Designing a nanobody against an ABC transporter ATP-binding protein

The target is the ATP-binding protein of an ABC transporter from Bacillaceae: MITLKNISKVYKTKSTQFEAVQPTSITIQQGEIFGIIGFSGAGKSTLLRMINLIEPPTSGEVWFDGVELTDLKLKQLQQKRHEIGMIFQHFNLLLNKTVYGNIEFALKAAGVPKSERAERIHHILKVVELSDKVHHYPAQLSGGQKQRVAIARALVLNPKVLLCDEPTSALDPQTTENILEFLKSINEKLGVTLVIVTHEMEVVNTLCHRVAVMEKGAIQEELTLAQSPTATTSIGKLLIEHREKENRHKQYDIRLGGVIHV

The starting nanobody, numbered sequentially along its chain: QVQLVESGGGLVQPGGSLRLSCAASGSISDFLLMGWYRQAPGEQRESVASMDFDGEEEYADSVKGRFTISRDNAKNTVALQMNSLKPEDTAVYYCHAASLVFSGAFDYWGQGTQVTVSS

Predicted structure:
Amino acid sequence: MITLKNISKVYKTKSTQFEAVQPTSITIQQGEIFGIIGFSGAGKSTLLRMINLIEPPTSGEVWFDGVELTDLKLKQLQQKRHEIGMIFQHFNLLLNKTVYGNIEFALKAAGVPKSERAERIHHILKVVELSDKVHHYPAQLSGGQKQRVAIARALVLNPKVLLCDEPTSALDPQTTENILEFLKSINEKLGVTLVIVTHEMEVVNTLCHRVAVMEKGAIQEELTLAQSPTATTSIGKLLIEHREKENRHKQYDIRLGGVIHV
Amino acid sequence: QVQLVESGGGLVQPGGSLRLSCAASGSISDFLLMGWYRQAPGEQRESVASMDFDGEEEYADSVKGRFTISRDNAKNTVALQMNSLKPEDTAVYYCHAASLVFSGAFDYWGQGTQVTVSS
Repeated sequence: MITLKNISKVYKTKSTQFEAVQPTSITIQQGEIFGIIGFSGAGKSTLLRMINLIEPPTSGEVWFDGVELTDLKLKQLQQKRHEIGMIFQHFNLLLNKTVYGNIEFALKAAGVPKSERAERIHHILKVVELSDKVHHYPAQLSGGQKQRVAIARALVLNPKVLLCDEPTSALDPQTTENILEFLKSINEKLGVTLVIVTHEMEVVNTLCHRVAVMEKGAIQEELTLAQSPTATTSIGKLLIEHREKENRHKQYDIRLGGVIHV
Repeated sequence: QVQLVESGGGLVQPGGSLRLSCAASGSISDFLLMGWYRQAPGEQRESVASMDFDGEEEYADSVKGRFTISRDNAKNTVALQMNSLKPEDTAVYYCHAASLVFSGAFDYWGQGTQVTVSS
């Protein structure tokens, strides 16, 4: 689905250079939920933004569905961009537009005729459970509702991939849990590939099939979580410990006849 | 990096007119939305007028029929013609532009220009 071949990013000023991402190669499979975890400043968001070329790589290649995006001319790239959705930590909603208007702009940008927009918007609002908010503005929404609008806007074009840049970091714990279960449902029901940047262990343990640990602009290890891997980084070890603690709690709840978590 | 530069504010008497202009600098030529917000002292910033890339216009109810937005996409400029001005229109007016990239909006704001309607 996604192949990064020795991609790098260097930011230059007149007097300095900063290598935000060292040469990196990764492959993300179709239908997979792939996580990128690390401390602030590790290069996670820069790496994610190179996948859709918001941040053009300094060197290397980005491949999507067998097509090299880094070799496309602007018009061809814009057509491919409809197959890649993105959501952000701070939602990035159009503040002077309603929920309807925010989703409609994605359809407008893709050239969808006006006569087709209302049906698609109302359908996606049912999917994200916001049909009752269609005429509201972002200022009238909770953080979780804002993120559901952002997800609806990203999904309305039926993308193959959803890139998630810290999707829950601005949310309280209960809202975080709700958004994570929703993203999981989207992957399971719609087959959308998810690529998620986060520093939160709960995000990885709730959603991710595989995770890359990133430090100082470089991927230090990749873990396939279902295989009970042994981690080598401090963050990777904390993640595995967190996952083991969560598994013990779930087994305990099941044995006592408590609430079964799905 | 996008910068928005406003011009055209000032002092005018009730019933007068002003024309605000805003130019975008930088490499972004495909703003999906450009427009104007205003903020009076002690109040929240409110949308005044906007125009999308298709030329669809939206206006606050308080300015309909008096204000007209226009846009030059080739020059990345937007203008606000303000007629029949009232003391209630007194505010700092901010140029706004939005680019929607991969379904995420990136908002850009000017520094603001003062409009004062006073006898």

Every structure and effect on binding described here is a computed prediction, plausible but not measured.

What happens when the binder's Gly104 changes to Ile and Asp107 to Glu, both in CDR3? The pair is predicted to be advantageous and becomes the current lead. Glycine only grazes the target, whereas isoleucine rests against its Ile54, Met86 and Phe88, a hydrophobic patch suited to a greasy side chain. The longer glutamate settles against target Leu94. Elsewhere, binder Asp54 gains a salt bridge to target Arg117 while binder Glu56 loses one to target Lys108. Neither change can be credited alone.

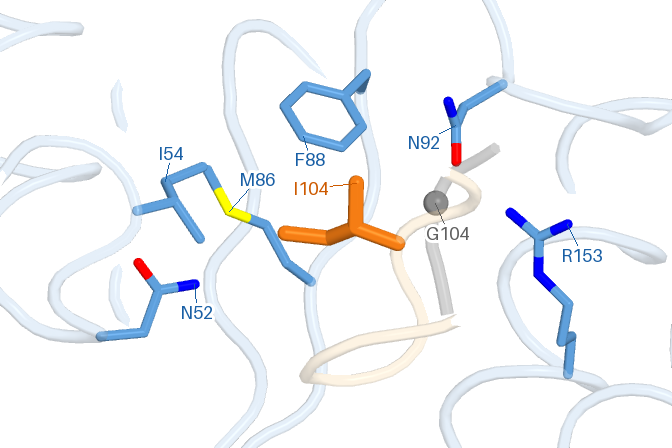
Gly104 to Ile near target Ile54, Met86 and Phe88, with the old side chain in gray, the new one in orange and target residues in blue. These views use one predicted model apiece and draw its polar contacts as dashes; a bond that most other predictions lack is treated as absent in the text.

How does the lead respond to Phe102 to Leu and Glu107 to Asp in CDR3? The prediction is severely damaging, with no reliable bound structure. In the lead, the Phe102 ring lies against target Asn52, Ile54, Arg81 and Ile84, and its backbone hydrogen bonds to target Met86. Leucine may fill that site poorly. The starting design docks with Asp107, so suspicion falls mainly on position 102.

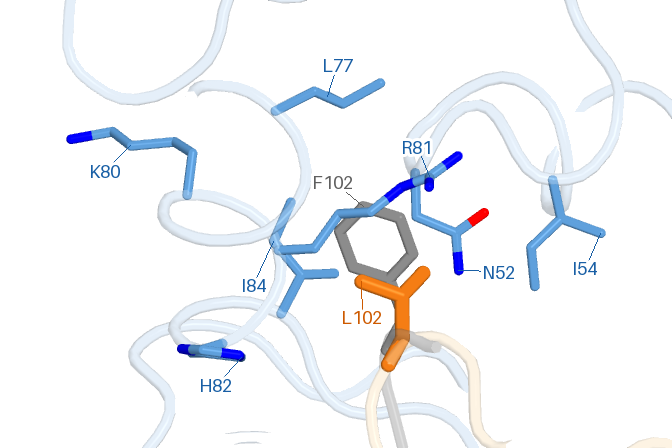
Phe102 to Leu beside target Asn52, Ile54, Arg81 and Ile84.

And if Phe102 to Leu comes with Glu58 to Arg in CDR2? This too is predicted to be very damaging, and the binder's placement is again uncertain. Arginine would put a positive charge where Glu58 forms a salt bridge with target Lys97. Still, Leu102 is common to both failures, which suggests that the aromatic ring matters.

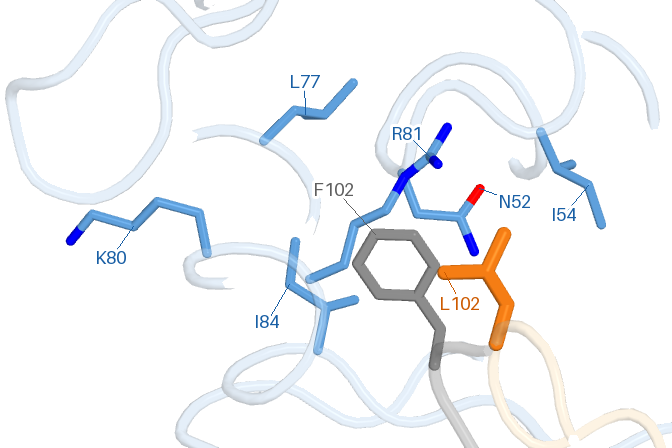
Phe102 to Leu with target Ile54, Leu77, Lys80 and Arg81.

What comes of Asp54 to Ser in CDR2 and Val101 to Thr in CDR3? Together they are predicted to be damaging. Neutral serine gives up the salt bridge to target Arg117. Threonine, similar to valine in shape but more polar, keeps little of its contact with target Arg81. Either loss could contribute.

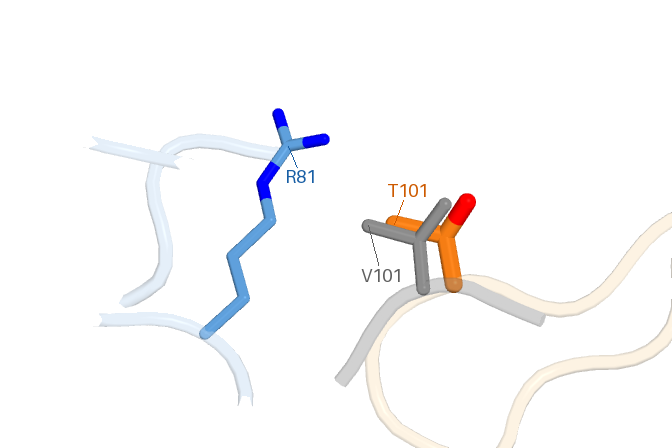
Val101 to Thr next to target Arg81.

What does Ala105 to Tyr do in CDR3? Its predicted effect is damaging. Alanine touches target Leu94 and makes a backbone hydrogen bond to target Asn92. Tyrosine keeps both and extends to the target's Leu93, Asn102, Phe105 and Arg153. However, binder Leu100 loses its hold on those last two residues, so the large ring probably crowds out a useful neighbor.

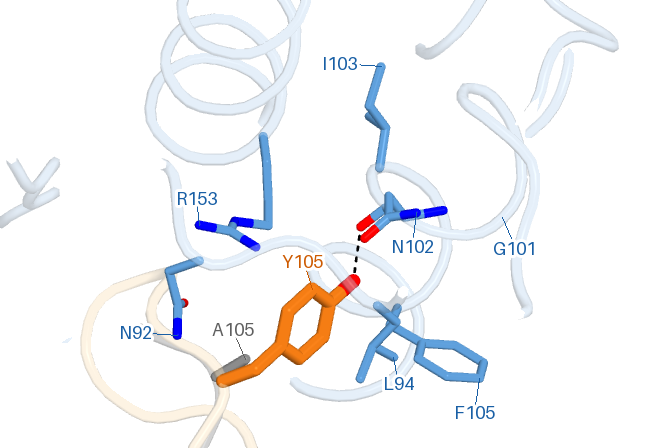
Ala105 to Tyr among target Asn92, Leu94, Asn102, Phe105 and Arg153.

How does Ser99 to Gly, also in CDR3, fare? It is predicted to be tolerated, and the lead stays as it is. Both residues merely brush target Phe105, so the serine side chain seems to add little. Elsewhere, binder Asp30 gains a salt bridge to target Arg81 and binder Phe106 leaves target Ile54, with no net benefit.

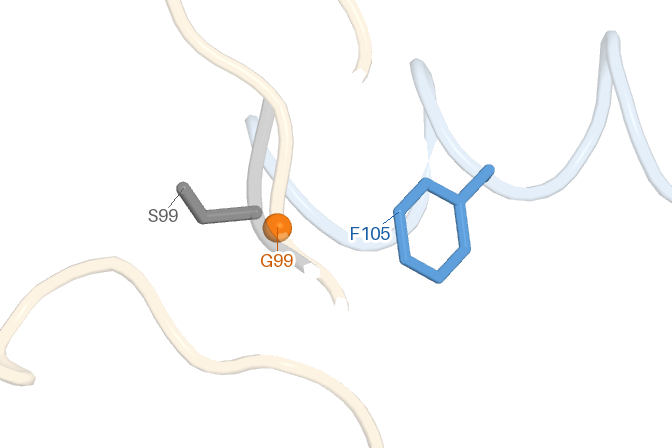
Ser99 to Gly near target Phe105.

What about Ala105 to Val? This change is predicted to be advantageous and joins the current lead. Valine preserves the backbone bond to target Asn92 and the contact with target Leu94, and also reaches target Phe105. Unlike tyrosine, it costs binder Leu100 nothing, which suggests room for a modest hydrophobic group.

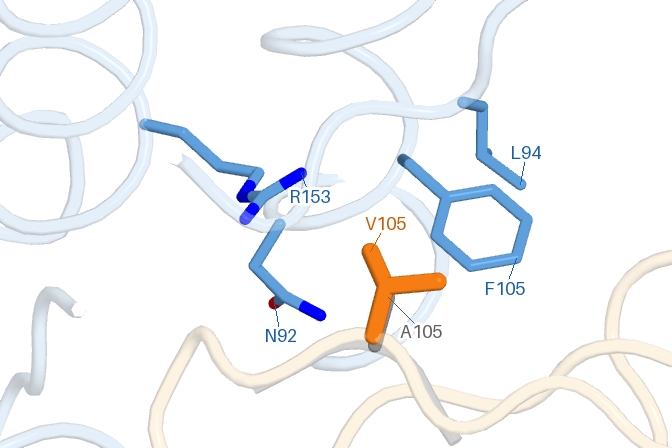
Ala105 to Val with target Asn92, Leu94, Phe105 and Arg153.

Where do Ala98 to Met and Ser99 to Trp take CDR3? They are predicted to be highly damaging, leaving no dependable model of the complex. Ala98 sits against target Phe105, and Ser99 is just within reach of it. The added bulk may clash there or reshape the loop, but without a trustworthy structure the cause stays open.

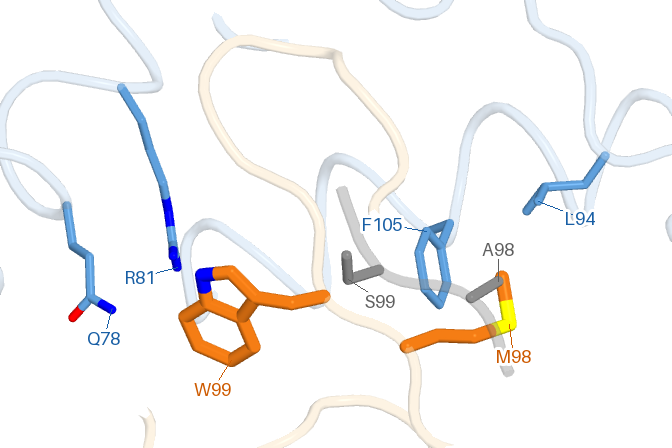
Ala98 to Met and Ser99 to Trp, shown with target Gln78, Arg81, Leu94 and Phe105.

What follows from Glu58 to Leu and Ile104 to Glu? The model predicts a damaging result. Leucine cannot form the salt bridge to target Lys97. The new glutamate still meets target Phe88 and hydrogen bonds to target Asn92, but abandons the target's Ile54 and Met86. Placing a charge by this hydrophobic patch is probably costly, though the paired change clouds the blame.

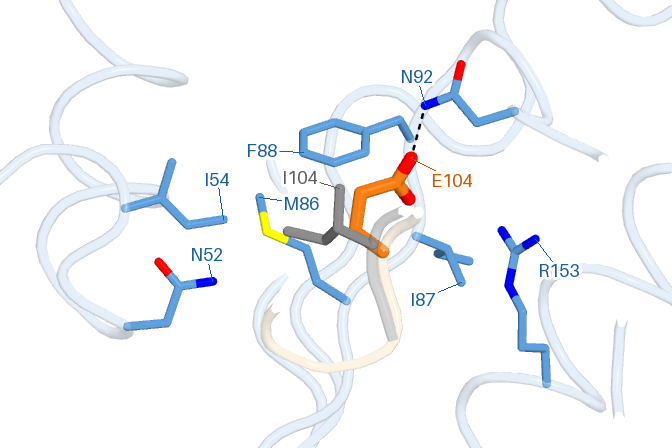
Ile104 to Glu near target Ile54, Met86, Phe88 and Asn92.

How do Asp54 to Thr in CDR2 and Phe106 to Leu in CDR3 affect the lead? A strongly damaging effect is predicted. Threonine drops the salt bridge to target Arg117, and leucine loses the ring's contact with target Ile54. Binder Glu56 takes up target Lys108 and Arg117 but comes close to the like-charged target Glu104. Both trials that remove Asp54 fare worse, hinting that its charge is useful, although neither tests it alone.

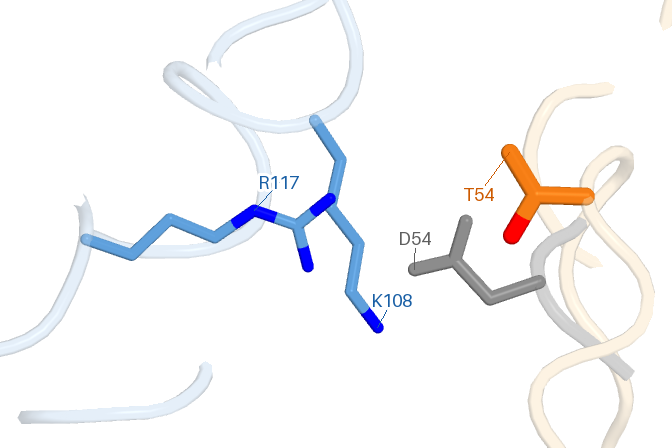
Asp54 to Thr with target Lys108 and Arg117.

What is the effect of Glu58 to Ile with Ser99 to Met? The combination is predicted to be tolerated and is not carried forward. Isoleucine forfeits the salt bridge to target Lys97, while methionine, like serine, only skims target Phe105. That bridge therefore looks dispensable, which points to Ile104 to Glu as the likelier problem in the earlier pairing with Leu58.

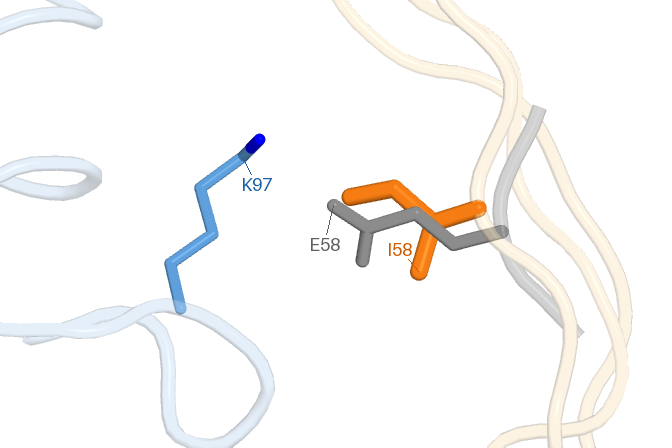
Glu58 to Ile beside target Lys97.

What if Phe53 changes to Ile in CDR2 and Leu100 to Phe in CDR3? The outcome is predicted to be advantageous, and both enter the current lead. Ile53 leans on target Lys108, where phenylalanine had no lasting contact. Phe100 meets the same target residues as leucine (Phe105, Ala106, Ala109 and Arg153), and its broader ring may cover them more fully. Meanwhile, binder Ser103 trades its hydrogen bonds to target Met86 and Arg153 for close contact with target Gly85 and Met86. The gain could come from either change.

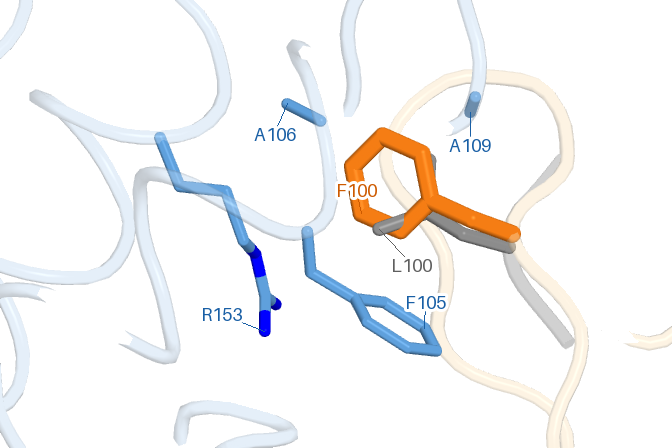
Leu100 to Phe among target Phe105, Ala106, Ala109 and Arg153.

How do Phe31 to Ile in CDR1 and Phe106 to Trp in CDR3 turn out? They are predicted to be advantageous, giving a new current lead. The direct contacts do not explain why: neither new side chain holds onto the target, and position 106 loses its contact with target Ile54. Binder Leu32 and Asp52 do gain contact with target Lys108, so the benefit may come indirectly through loop shape.

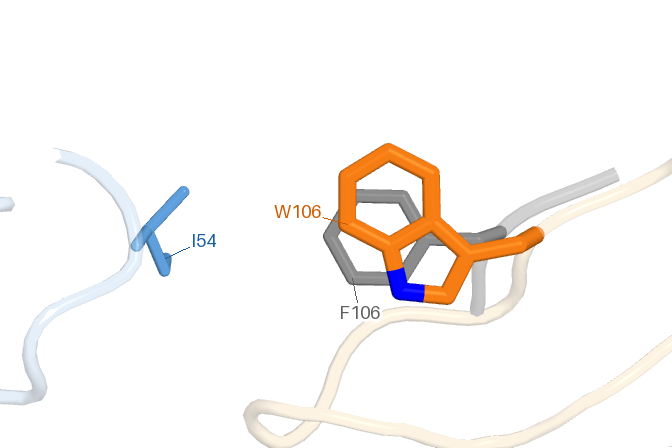
Phe106 to Trp near target Ile54.

What happens if Ile104 goes back to Gly? The reversal is predicted to be tolerated, and the lead keeps isoleucine. Glycine gives up the contact with target Ile54 and only grazes target Phe88. The isoleucine is apparently optional by now, so the first trial's gain may owe something to Glu107, or later changes may compensate.

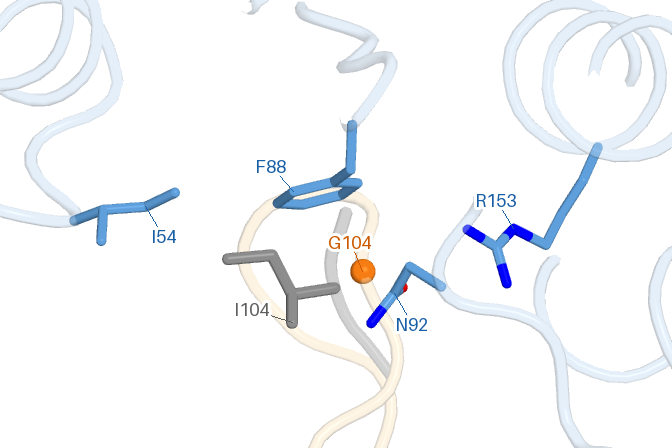
Ile104 to Gly with target Ile54, Phe88, Asn92 and Arg153.

The best design overall carries Phe31 to Ile, Phe53 to Ile, Leu100 to Phe, Gly104 to Ile, Ala105 to Val, Phe106 to Trp and Asp107 to Glu. It is predicted to be far better than the start, with a confidently modelled interface.

Its sequence is: QVQLVESGGGLVQPGGSLRLSCAASGSISDILLMGWYRQAPGEQRESVASMDIDGEEEYADSVKGRFTISRDNAKNTVALQMNSLKPEDTAVYYCHAASFVFSIVWEYWGQGTQVTVSS

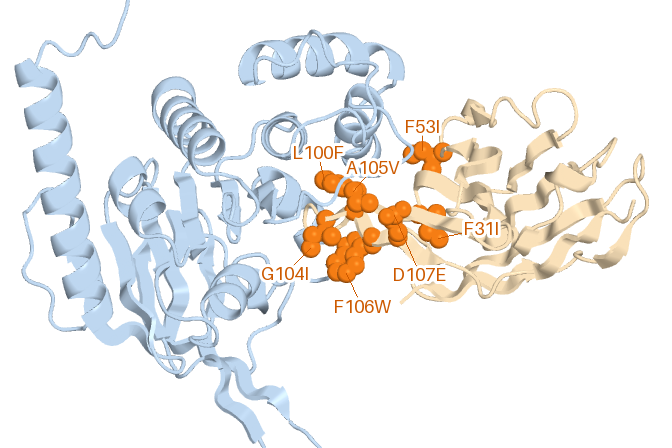
The whole final complex, with the target in pale blue, the binder in pale orange and side chains that differ from the start as orange spheres.

For this target, the predictions favor a largely hydrophobic CDR3. Binder Phe102 lies against target Ile54 and Arg81, while binder Phe100 and a compact Val105 gather around target Phe105, joined by binder Leu32, Leu33 and Ala98. Binder Glu107 meets target Leu94, and framework Tyr37 hydrogen bonds to target Asn96. In CDR2, the predictions favor acidic residues at 52, 54 and 56, facing target Lys108, Arg117 and Lys114, with Ile53 alongside. Binder positions 58 and 99 appear more forgiving, and 104 accepts isoleucine or glycine.

The clearest thing to avoid is tyrosine at binder position 105. On the evidence of paired changes, the predictions also disfavor leucine at 102, a negative charge at 104, loss of the charge at 54, and bulky residues at 98 and 99 together.